The target was a mycothiol-dependent maleylpyruvate isomerase metal-binding domain-containing protein from Actinomycetes, bacteria that use mycothiol as a protective thiol. The sequence may represent one domain of it.

Target sequence: MTTDTVTTNSETDTDGTTASSTAMTDASPGTADIDWFALQKQAHHEFSVRVAAIDDWSAPTPDVEWNVGDLVRHVVQEQQWIPPLLAGLTLAEARRQVEPLGDDLAAEWHTYSARATQAWQDAPADAPVQLSYDTVTVLDYLREQVSDVTIHSWDLARATDADEGLDHTLVGAVWTVFEPQRDALEASGLFDSPVPMPEDAPLQSRLLALTGRDDRR

The site combined helical and loop surfaces. Greasy and aromatic target residues (Trp81, Leu85, Leu91, Tyr133, Phe178, Leu190, Phe191) lay among acidic ones (Asp63, Glu65, Glu78, Glu144, Asp148, Asp192), with a basic pair, Arg95 and Arg96, to one side. The binder was a 69-residue minibinder with two helices and a long C-terminal loop.

Starting binder sequence: MTKEEKRIKRAKKGRKLFLAFLDKWEKKAKEEGNKSDLEIIEWLREEVDKTPPEKPLRGFPIPPIWRRL

Computed backbone of the complex, before any changes:
């Protein structure tokens, strides 16, 4: 597999959200300028700094069904799937490679975050990934995974009374994923009902509100 | 409706939608003879059965279902 040898090689030398790589998205200014591969590293950094701050793994999180340990376990498990799926395995094949996590979830995050990051760097944006009855692109899967880590970094920050401010470029990019789908998010059953939020509120607050999260509480 | 009643309603809706997604996927997998997909679908159904209907699904990958509805 030589997919990482065809990179446009200049995007890591820029500010990470304005890559000059070959065309990867539609012509919309916000999506055309987004370097999701750089944002993947930023999202993992946001989660990593907050994992390092955990004192109480049993503390509640904004997800009423999850304590801090449950939240981190979920995010780590998502990373375990990334390398085999990017290698072209089916979900059944990938499932057989996913090992049970040990008790040291901070160490597990370090391990699997690094492996996922390497797998992303090696994968061409337009390569197929088999996630369900439809084949998606690496870039599709990447956007979803970056969004998940980003939103959960806020959950973790809230749960541990840590710095809730996320990187502004990352928040802006994740907004482009969620905002066009706002009417479908609640209908999916995956998110709480959107929280009312003024249009002039900070973008992060508006993003969280779309997912049913209220940062004013 | 109370906050807890809203959460239960959402959990049941998500479960119904996920099972409908699995039904659609299973139909396609059977039509194509895709035994690998049938294997994973059976596992996902088992995971759903382990989750009480009033609790949200968790602990396994859930595809971004809103893009396929």
């Amino acid at each position: 597999m030589t997919t990482d040898t065809v990179t446009t090689n200049s995007e890591t030398d820029t500010d990470g959200t304005t890559a000059s790589s070959t065309a990867m998205t539609d012509a919309s200014p916000g999506t055309a300028d987004i370097d999701w591969f750089a944002l993947q590293k930023q999202a993992h950094h946001e989660f990593s700094v907050r994992v390092a701050a955990i004192d109480d793994w049993s503390a509640p999180t904004p997800d009423v069904e999850w304590n801090v340990g449950d939240l981190v376990r979920h995010v780590v498990q998502e990373q375990q799937w990334i390398p085999p799926l990017l290698a072209g395995l089916t979900l059944a094949e990938a499932r057989r490679q996913v090992e049970p996590l040990g008790d040291d979830l901070a160490a597990e995050w370090h391990t699997y975050s690094a492996r996922a990051t390497q797998a992303w760097q090696d994968a061409p944006a337009d390569a197929p990934v088999q996630l369900s009855y439809d084949t998606v692109t690496v870039l599709d899967y990447l956007r979803e995974q970056v969004s998940d880590v980003t939103i959960h970094s806020w959950d973790l920050a809230r749960a541990t009374d840590a710095d809730e401010g996320l990187d502004h470029t990352l928040v802006g990019a994740v907004w482009t994923v969620f905002e066009p789908q706002r009417d479908a998010l609640e209908a999916s059953g995956l998110f709480d009902s959107p929280v009312p939020m003024p249009e002039d509120a900070p973008l992060q607050s508006r993003l969280l509100a779309l997912t049913g999260r209220d940062d004013r509480r | 409706m109370t906050k807890e009643e809203k959460r239960i309603k959402r959990a049941k809706k998500g479960r119904k939608l996920f099972l409908a997604f699995l039904d659609k996927w299973e139909k396609k997998a059977k039509e194509e003879g895709n035994k690998s997909d049938l294997e994973i679908i059976e596992w996902l159904r088992e995971e759903v059965d382990k989750t009480p209907p009033e609790k949200p699904l968790r602990g396994f990958p859930i595809p971004p279902i809103w893009r396929r509805l």

No binding was measured; both the complexes and the effects of the edits were computed, the latter judged from how well each modelled interface scored. The starting design served as the first reference.

### Trial 1: p.Lys28Trp, p.Ile40Val, p.Arg68Gly

In the reference, Lys28 on helix 1 hydrogen-bonded through its side chain to the backbone of target Tyr133. Ile40 on helix 2 lay against Leu91, Ala92 and Arg95, and Arg68 in the C-terminal loop formed a salt bridge with Asp134. The triple mutant's engagement with the target was predicted to fade greatly, so the reference stayed. Trp28 had no lasting target contact, Val40 lost Arg95, and Gly68 only grazed Leu190 and Phe191. The loss of two basic side chains beside Tyr133 and Asp134 probably contributed, though the pose also shifted.

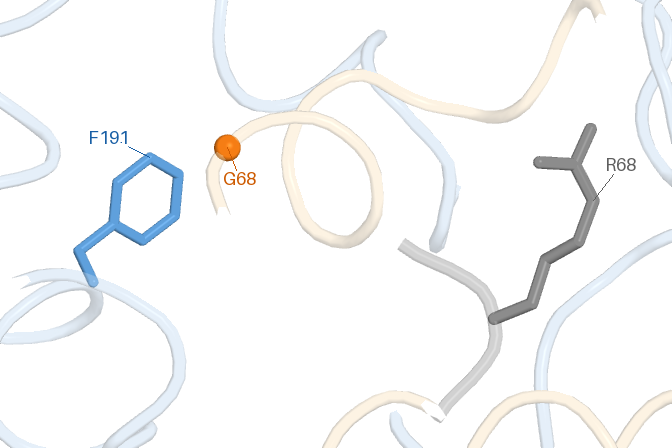
Close-up of p.Arg68Gly near target Phe191, with the old binder laid onto the new pose; the old side chain is gray, the new one orange and the target blue. The close-ups each come from a single predicted structure, whose polar contacts are dashed; some don't hold up in repeat predictions, and the text doesn't count them.

### Trial 2: p.Trp25Ile, p.Trp66Ala, p.Arg68Ile

Trp25 on helix 1 covered target Leu91, Ser132 and Tyr133. Trp66 in the loop met Glu144, Leu190 and Phe191, while Arg68 paired with Asp134. Bearing these substitutions, the binder was predicted to hold the target far less strongly, and the reference was kept. The model gave no reliable placement, so no new contacts could be read. Removing two large aromatic side chains and a positive charge together is a plausible cause, but their shares cannot be separated.

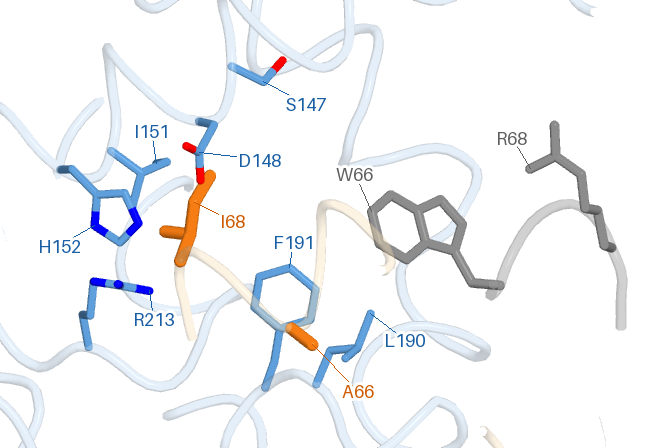
Close-up of p.Arg68Ile and p.Trp66Ala, the mutant laid onto the earlier design's pose, near target Asp148, Leu190 and Phe191.

### Trial 3: p.Gly14Ala, p.Phe21Trp, p.Trp25His

All three edits fell on helix 1. Gly14 came only marginally near Ser188 and Gly189, Phe21 lay on Ser132 and Tyr133, and Trp25 covered Leu91, Ser132 and Tyr133. Mutant vs. reference, predicted binding: a large advantage to the reference, which was retained. The complex was not modelled with confidence, leaving the new contacts unknown. Histidine is smaller and more polar than tryptophan, which may have suited the surface around Leu91 poorly; the other two edits could also have contributed.

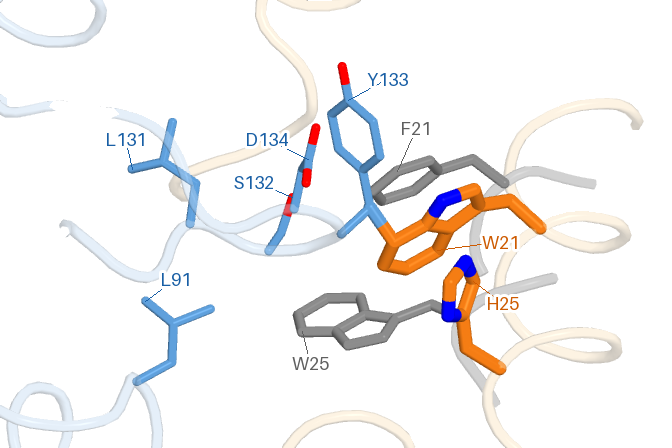
Close-up of p.Trp25His and p.Phe21Trp near target Leu91, Ser132 and Tyr133.

### Trial 4: p.Arg58Lys, p.Ile65Leu, p.Arg67Tyr

These edits lay in the C-terminal loop. Arg58 touched Glu65 and Trp66 and hydrogen-bonded to the Glu65 backbone, Ile65 met Leu190, and Arg67 formed a salt bridge with Glu144. For the binder in complex with the target, the triple mutant was predicted to be an affinity-enhancing change, and it became the new reference. Lys58 paired with Asp63, Leu65 reached Glu144, Ser147 and Phe178, and Tyr67 settled on Leu190. As the pose shifted, Arg68 gained a salt bridge with Glu78. Better use of the mixed acidic and greasy surface may explain the gain, which belongs to the set rather than to any one edit.

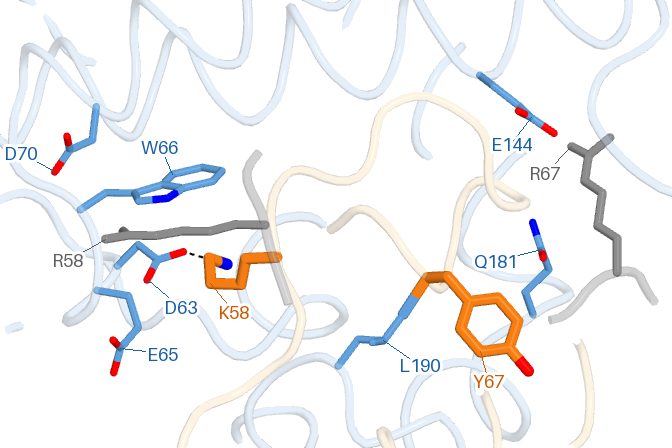
Close-up of p.Arg58Lys and p.Arg67Tyr near target Asp63, Trp66, Glu144 and Leu190.

### Trial 5: p.Ala11Gln, p.Phe21Ile, p.Leu65Lys

Ala11 on helix 1 made only slight contact with Gly189, and Phe21 rested on Tyr133. Leu65, carried in the reference, touched Glu144, Ser147 and Phe178. Together, the edits were predicted to weaken binding to the target severely, so the reference was unchanged. Ile21 still touched Tyr133 and Lys65 found a salt bridge with Asp134, but Lys28 lost its hydrogen bond to the Tyr133 backbone and Arg68 lost Glu78. The new charge pair evidently did not make up for the rearrangement.

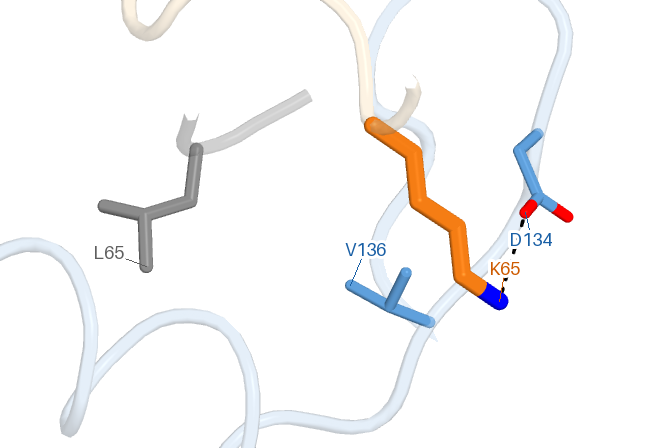
Close-up of p.Leu65Lys near target Asp134 and Val136, with the old binder laid onto the new pose.

### Trial 6: p.Glu39Tyr, p.Pro64Val, p.Leu69Phe

Glu39 on helix 2 touched Ala92 and formed a salt bridge with Arg96. Pro64 had no lasting contact, and the terminal Leu69 lay among Asp148, His152, Phe178 and Phe191. The mutant's engagement with the target was predicted to fade, and the reference stood. Tyr39 kept Ala92 but not the salt bridge, Val64 gained a backbone hydrogen bond to Glu78, and Phe69 moved to Leu190. The lost charge pairing at position 39 is one likely cost.

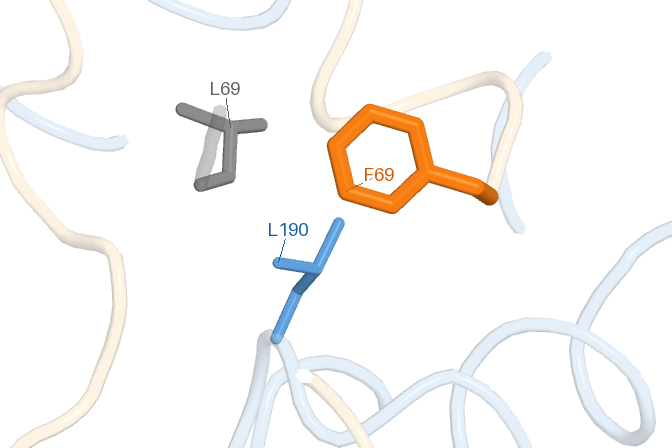
Close-up of p.Leu69Phe near target Leu190, with the old binder laid onto the new pose.

### Trial 7: p.Glu39Asp, p.Lys55Arg, p.Leu69Lys

Glu39 held its salt bridge with Arg96, Lys55 in the loop formed one with Glu65, and Leu69 occupied its largely greasy contact area near Phe178 and Phe191. Bearing the three edits, the binder was predicted to bind the target much less strongly; the reference was kept. None of the new side chains held a lasting contact. Aspartate retains the negative charge of glutamate but is shorter, which may have cost it Arg96. The contacts do not explain why arginine failed to replace Lys55.

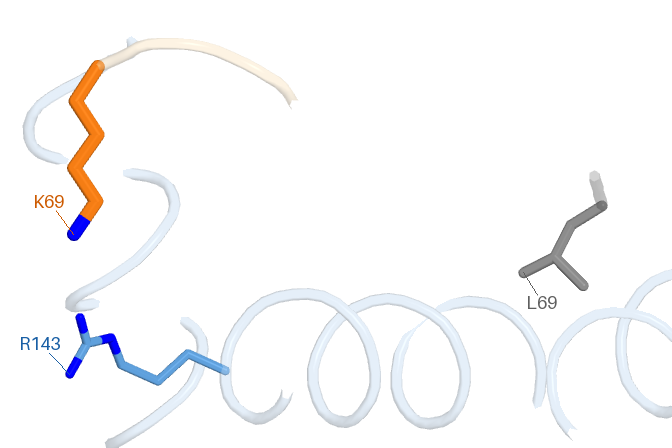
Close-up of p.Leu69Lys near target Arg143, with the old binder laid onto the new pose.

### Trial 8: p.Arg10Ile, p.Glu39Asn, p.Gly59Ala

Arg10 on helix 1 touched Gly189 and Asp192 and hydrogen-bonded to Ser193 and the Phe191 backbone. Glu39 paired with Arg96, while Gly59 in the loop only skirted Trp66 and His74. Mutant vs. reference, predicted binding: the reference was far ahead and remained in place. No dependable pose emerged, so the new contacts stayed unresolved. Two charged side chains had been replaced by uncharged ones, a plausible reason for the decline.

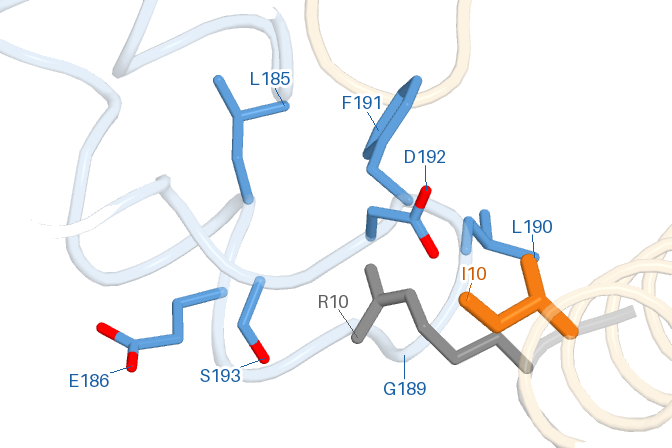
Close-up of p.Arg10Ile near target Gly189, Phe191, Asp192 and Ser193.

### Trial 9: p.Ile40Val, p.Pro61Ala, p.Tyr67His

Ile40 covered Leu91, Ala92 and Arg95, Pro61 in the loop sat against Trp81, and Tyr67 lay on Leu190. For the modelled complex, the triple mutant was a strongly affinity-reducing change, and the reference was not replaced. Val40 again lost Arg95, Ala61 made a backbone hydrogen bond to Trp81, and His67 had no lasting contact. The smaller, more polar ring at position 67 may have been a poor match for Leu190, though the whole pose moved.

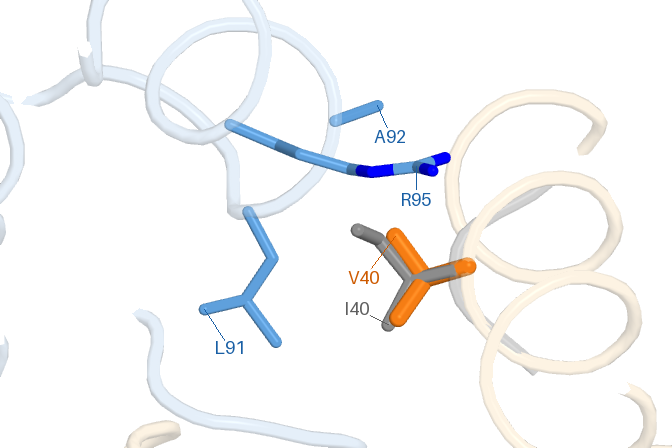
Close-up of p.Ile40Val near target Leu91, Ala92 and Arg95.

### Trial 10: p.Lys13Leu, p.Pro61Asn, p.Leu65Val

Lys13 on helix 1 only brushed Ala187, Pro61 rested on Trp81, and Leu65 touched Glu144, Ser147 and Phe178. This combination was predicted to weaken binding to the target, leaving the reference unchanged. Leu13 gained Gly189 and Leu190, and Asn61 hydrogen-bonded to Gln77, but Val65 kept no lasting contact, while Tyr67 lost Leu190 and Leu69 lost Asp148. Valine's shorter side chain may have undercut the loop's packing, outweighing the new contacts.

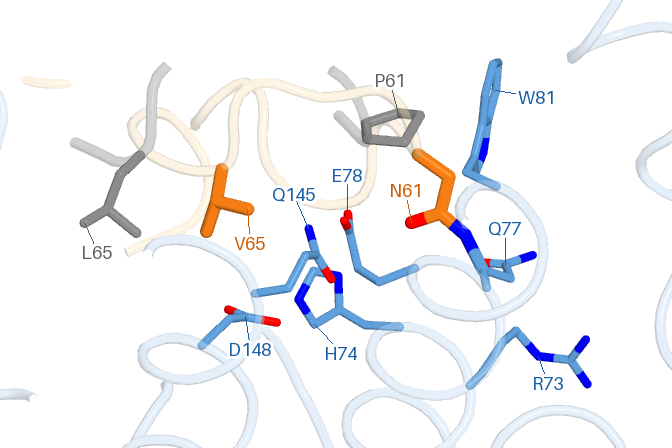
Close-up of p.Leu65Val and p.Pro61Asn near target Gln77, Glu78, Trp81 and Asp148.

### Trial 11: p.Arg10Glu, p.Ile62Leu, p.Leu69Val

Arg10 was in contact with Gly189, Asp192 and Ser193, Ile62 in the loop lay on Leu91, and Leu69 filled its place near Phe178 and Phe191. The mutant's engagement with the target was predicted to lessen, and the reference stayed. Glu10 made only slight contact with Ser193, Leu62 was loosely placed near Glu78, Trp81 and Leu91, and Val69 had no lasting partner. A negative charge at position 10, close to Asp192, probably disfavored the old arrangement.

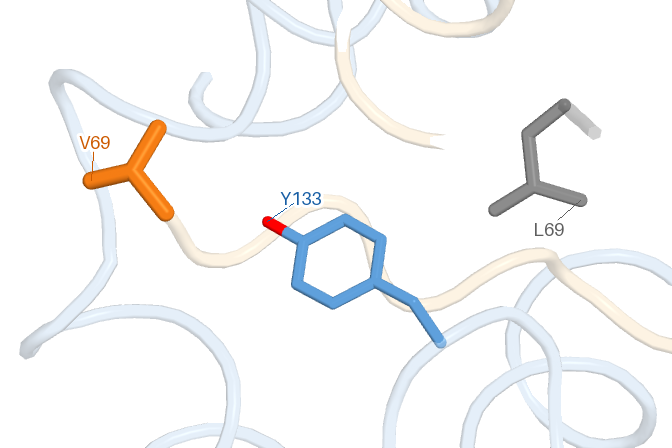
Close-up of p.Leu69Val near target Tyr133, with the old binder laid onto the new pose.

### Trial 12: p.Glu39Lys, p.Gly59Leu, p.Phe60Met

Glu39 formed its salt bridge with Arg96, while Gly59 and Phe60, neighbors in the loop, had only marginal contacts, the first with Trp66 and His74 and the second with Glu78. Bearing these substitutions, the binder was predicted to bind far less strongly, so the reference was retained. No trustworthy pose was obtained. Lysine at position 39 would place a positive charge near Arg95 and Arg96, a likely source of repulsion, but the loop edits may also have mattered.

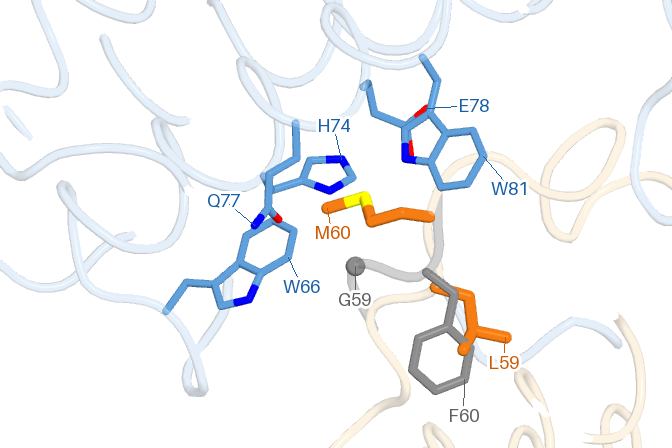
Close-up of p.Phe60Met and p.Gly59Leu near target Trp66, His74, Glu78 and Trp81.

### Trial 13: p.Arg7Leu, p.Lys55Arg, p.Phe60Asn

Arg7 on helix 1 made slight contact with Val64 and Asp192, Lys55 formed a salt bridge with Glu65, and Phe60 lightly met Glu78. Mutant vs. reference, predicted binding: a wide margin for the reference, which was kept. Leu7 lay on Val64, but Arg55 and Asn60 had no lasting contacts, and Arg10, Leu17 and Trp43 lost theirs with Asp192, Ser188 and Trp81. The small gain at Val64 apparently could not offset these losses.

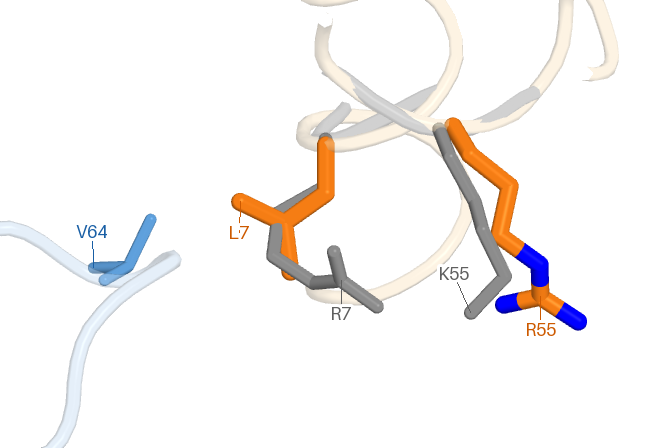
Close-up of p.Arg7Leu and p.Lys55Arg near target Val64, with the old binder laid onto the new pose.

### Trial 14: p.Lys13Ser, p.Lys28Tyr, p.Phe60Gly

Lys13 touched Ala187 only lightly, Lys28 lay on Tyr133 and hydrogen-bonded to its backbone, and Phe60 was near Glu78. For the binder in complex with the target, this was predicted to be a severely affinity-reducing change, and the reference held. The model did not settle on a reliable pose. Loss of the flexible, charged Lys28 may have contributed, but no single edit can be held responsible.

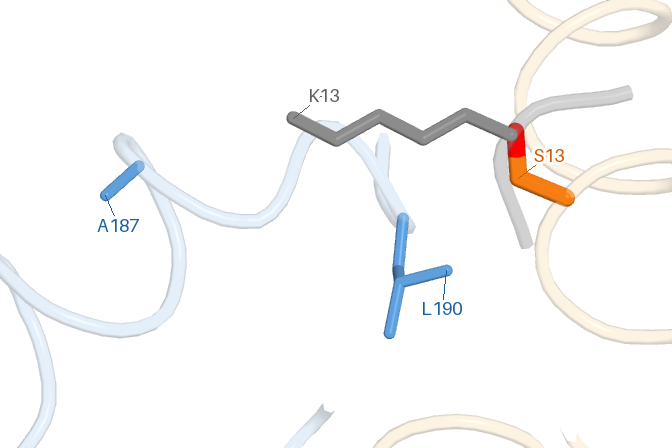
Close-up of p.Lys13Ser near target Ala187 and Leu190.

### Trial 15: p.Ser36Asp, p.Ile62Arg, p.Pro64Leu

Ser36 on helix 2 hydrogen-bonded to Thr90, Ile62 rested on Leu91, and Pro64 had no lasting contact. The triple mutant was predicted to strengthen binding to the target greatly, and it became the reference. Asp36 kept Thr90 and added Ala92, despite sitting near the like-charged Glu93. Arg62 formed salt bridges with Glu144 and Asp148, and Leu64 reached Trp81 and Leu91. Placing a positive charge between two acids, with a greasy side chain nearby, is the likeliest reason, although the edits were not tested apart.

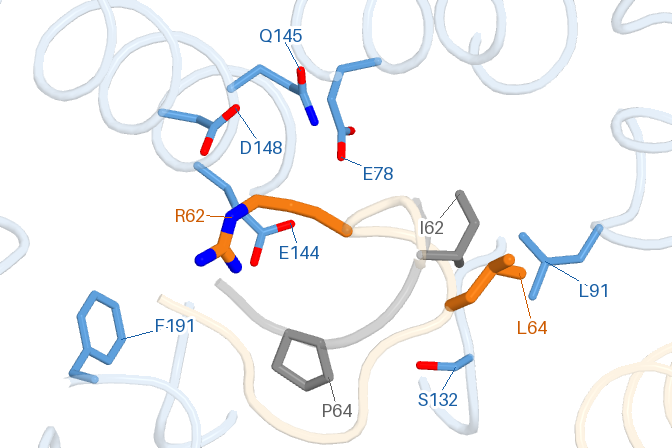
Close-up of p.Ile62Arg and p.Pro64Leu near target Glu78, Leu91, Glu144 and Asp148.

### Final design and what the target favors

The trial 15 mutant was the best design overall, predicted to bind far more strongly than the starting design. It carried p.Ser36Asp, p.Arg58Lys, p.Ile62Arg, p.Pro64Leu, p.Ile65Leu and p.Arg67Tyr.

Final binder sequence: MTKEEKRIKRAKKGRKLFLAFLDKWEKKAKEEGNKDDLEIIEWLREEVDKTPPEKPLKGFPRPLLWYRL

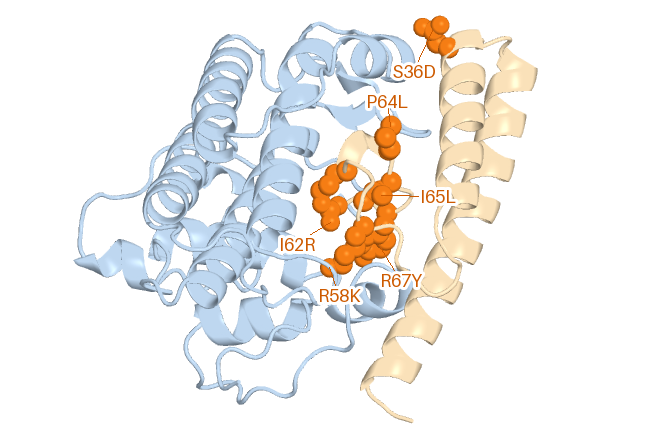
The whole final complex, with the target pale blue, the binder pale orange and the side chains that differ from the start shown as orange spheres.

The predictions favor a binder that covers the greasy patches while answering the acids around them. On helix 1, Phe21 and Trp25 supply aromatic surface for Leu91 and Tyr133, Lys28 holds the Tyr133 backbone, and Arg10 pairs with Asp192. On helix 2, Ile40 suits Leu91, Ala92 and Arg95, and Glu39 suits Arg96; no replacement tried at either position accompanied a gain.

In the loop, positive side chains at 55, 58 and 62 meet Glu65, Asp63, and the Glu144 and Asp148 pair. Leucines at 64 and 69 and tyrosine at 67 cover greasy surface. Position 62 appears to want a long basic residue, since leucine there came with a loss and arginine with the large gain.

The predictions advise against polar or shortened side chains at 25, 65 and 69, loss of negative charge at 39, and loss of positive charge at 10 or 28. Like charge alone is no guarantee: arginine at 55 and aspartate at 39 both lost their partners. Because every trial combined three edits, these remain expectations about positions, not isolated effects.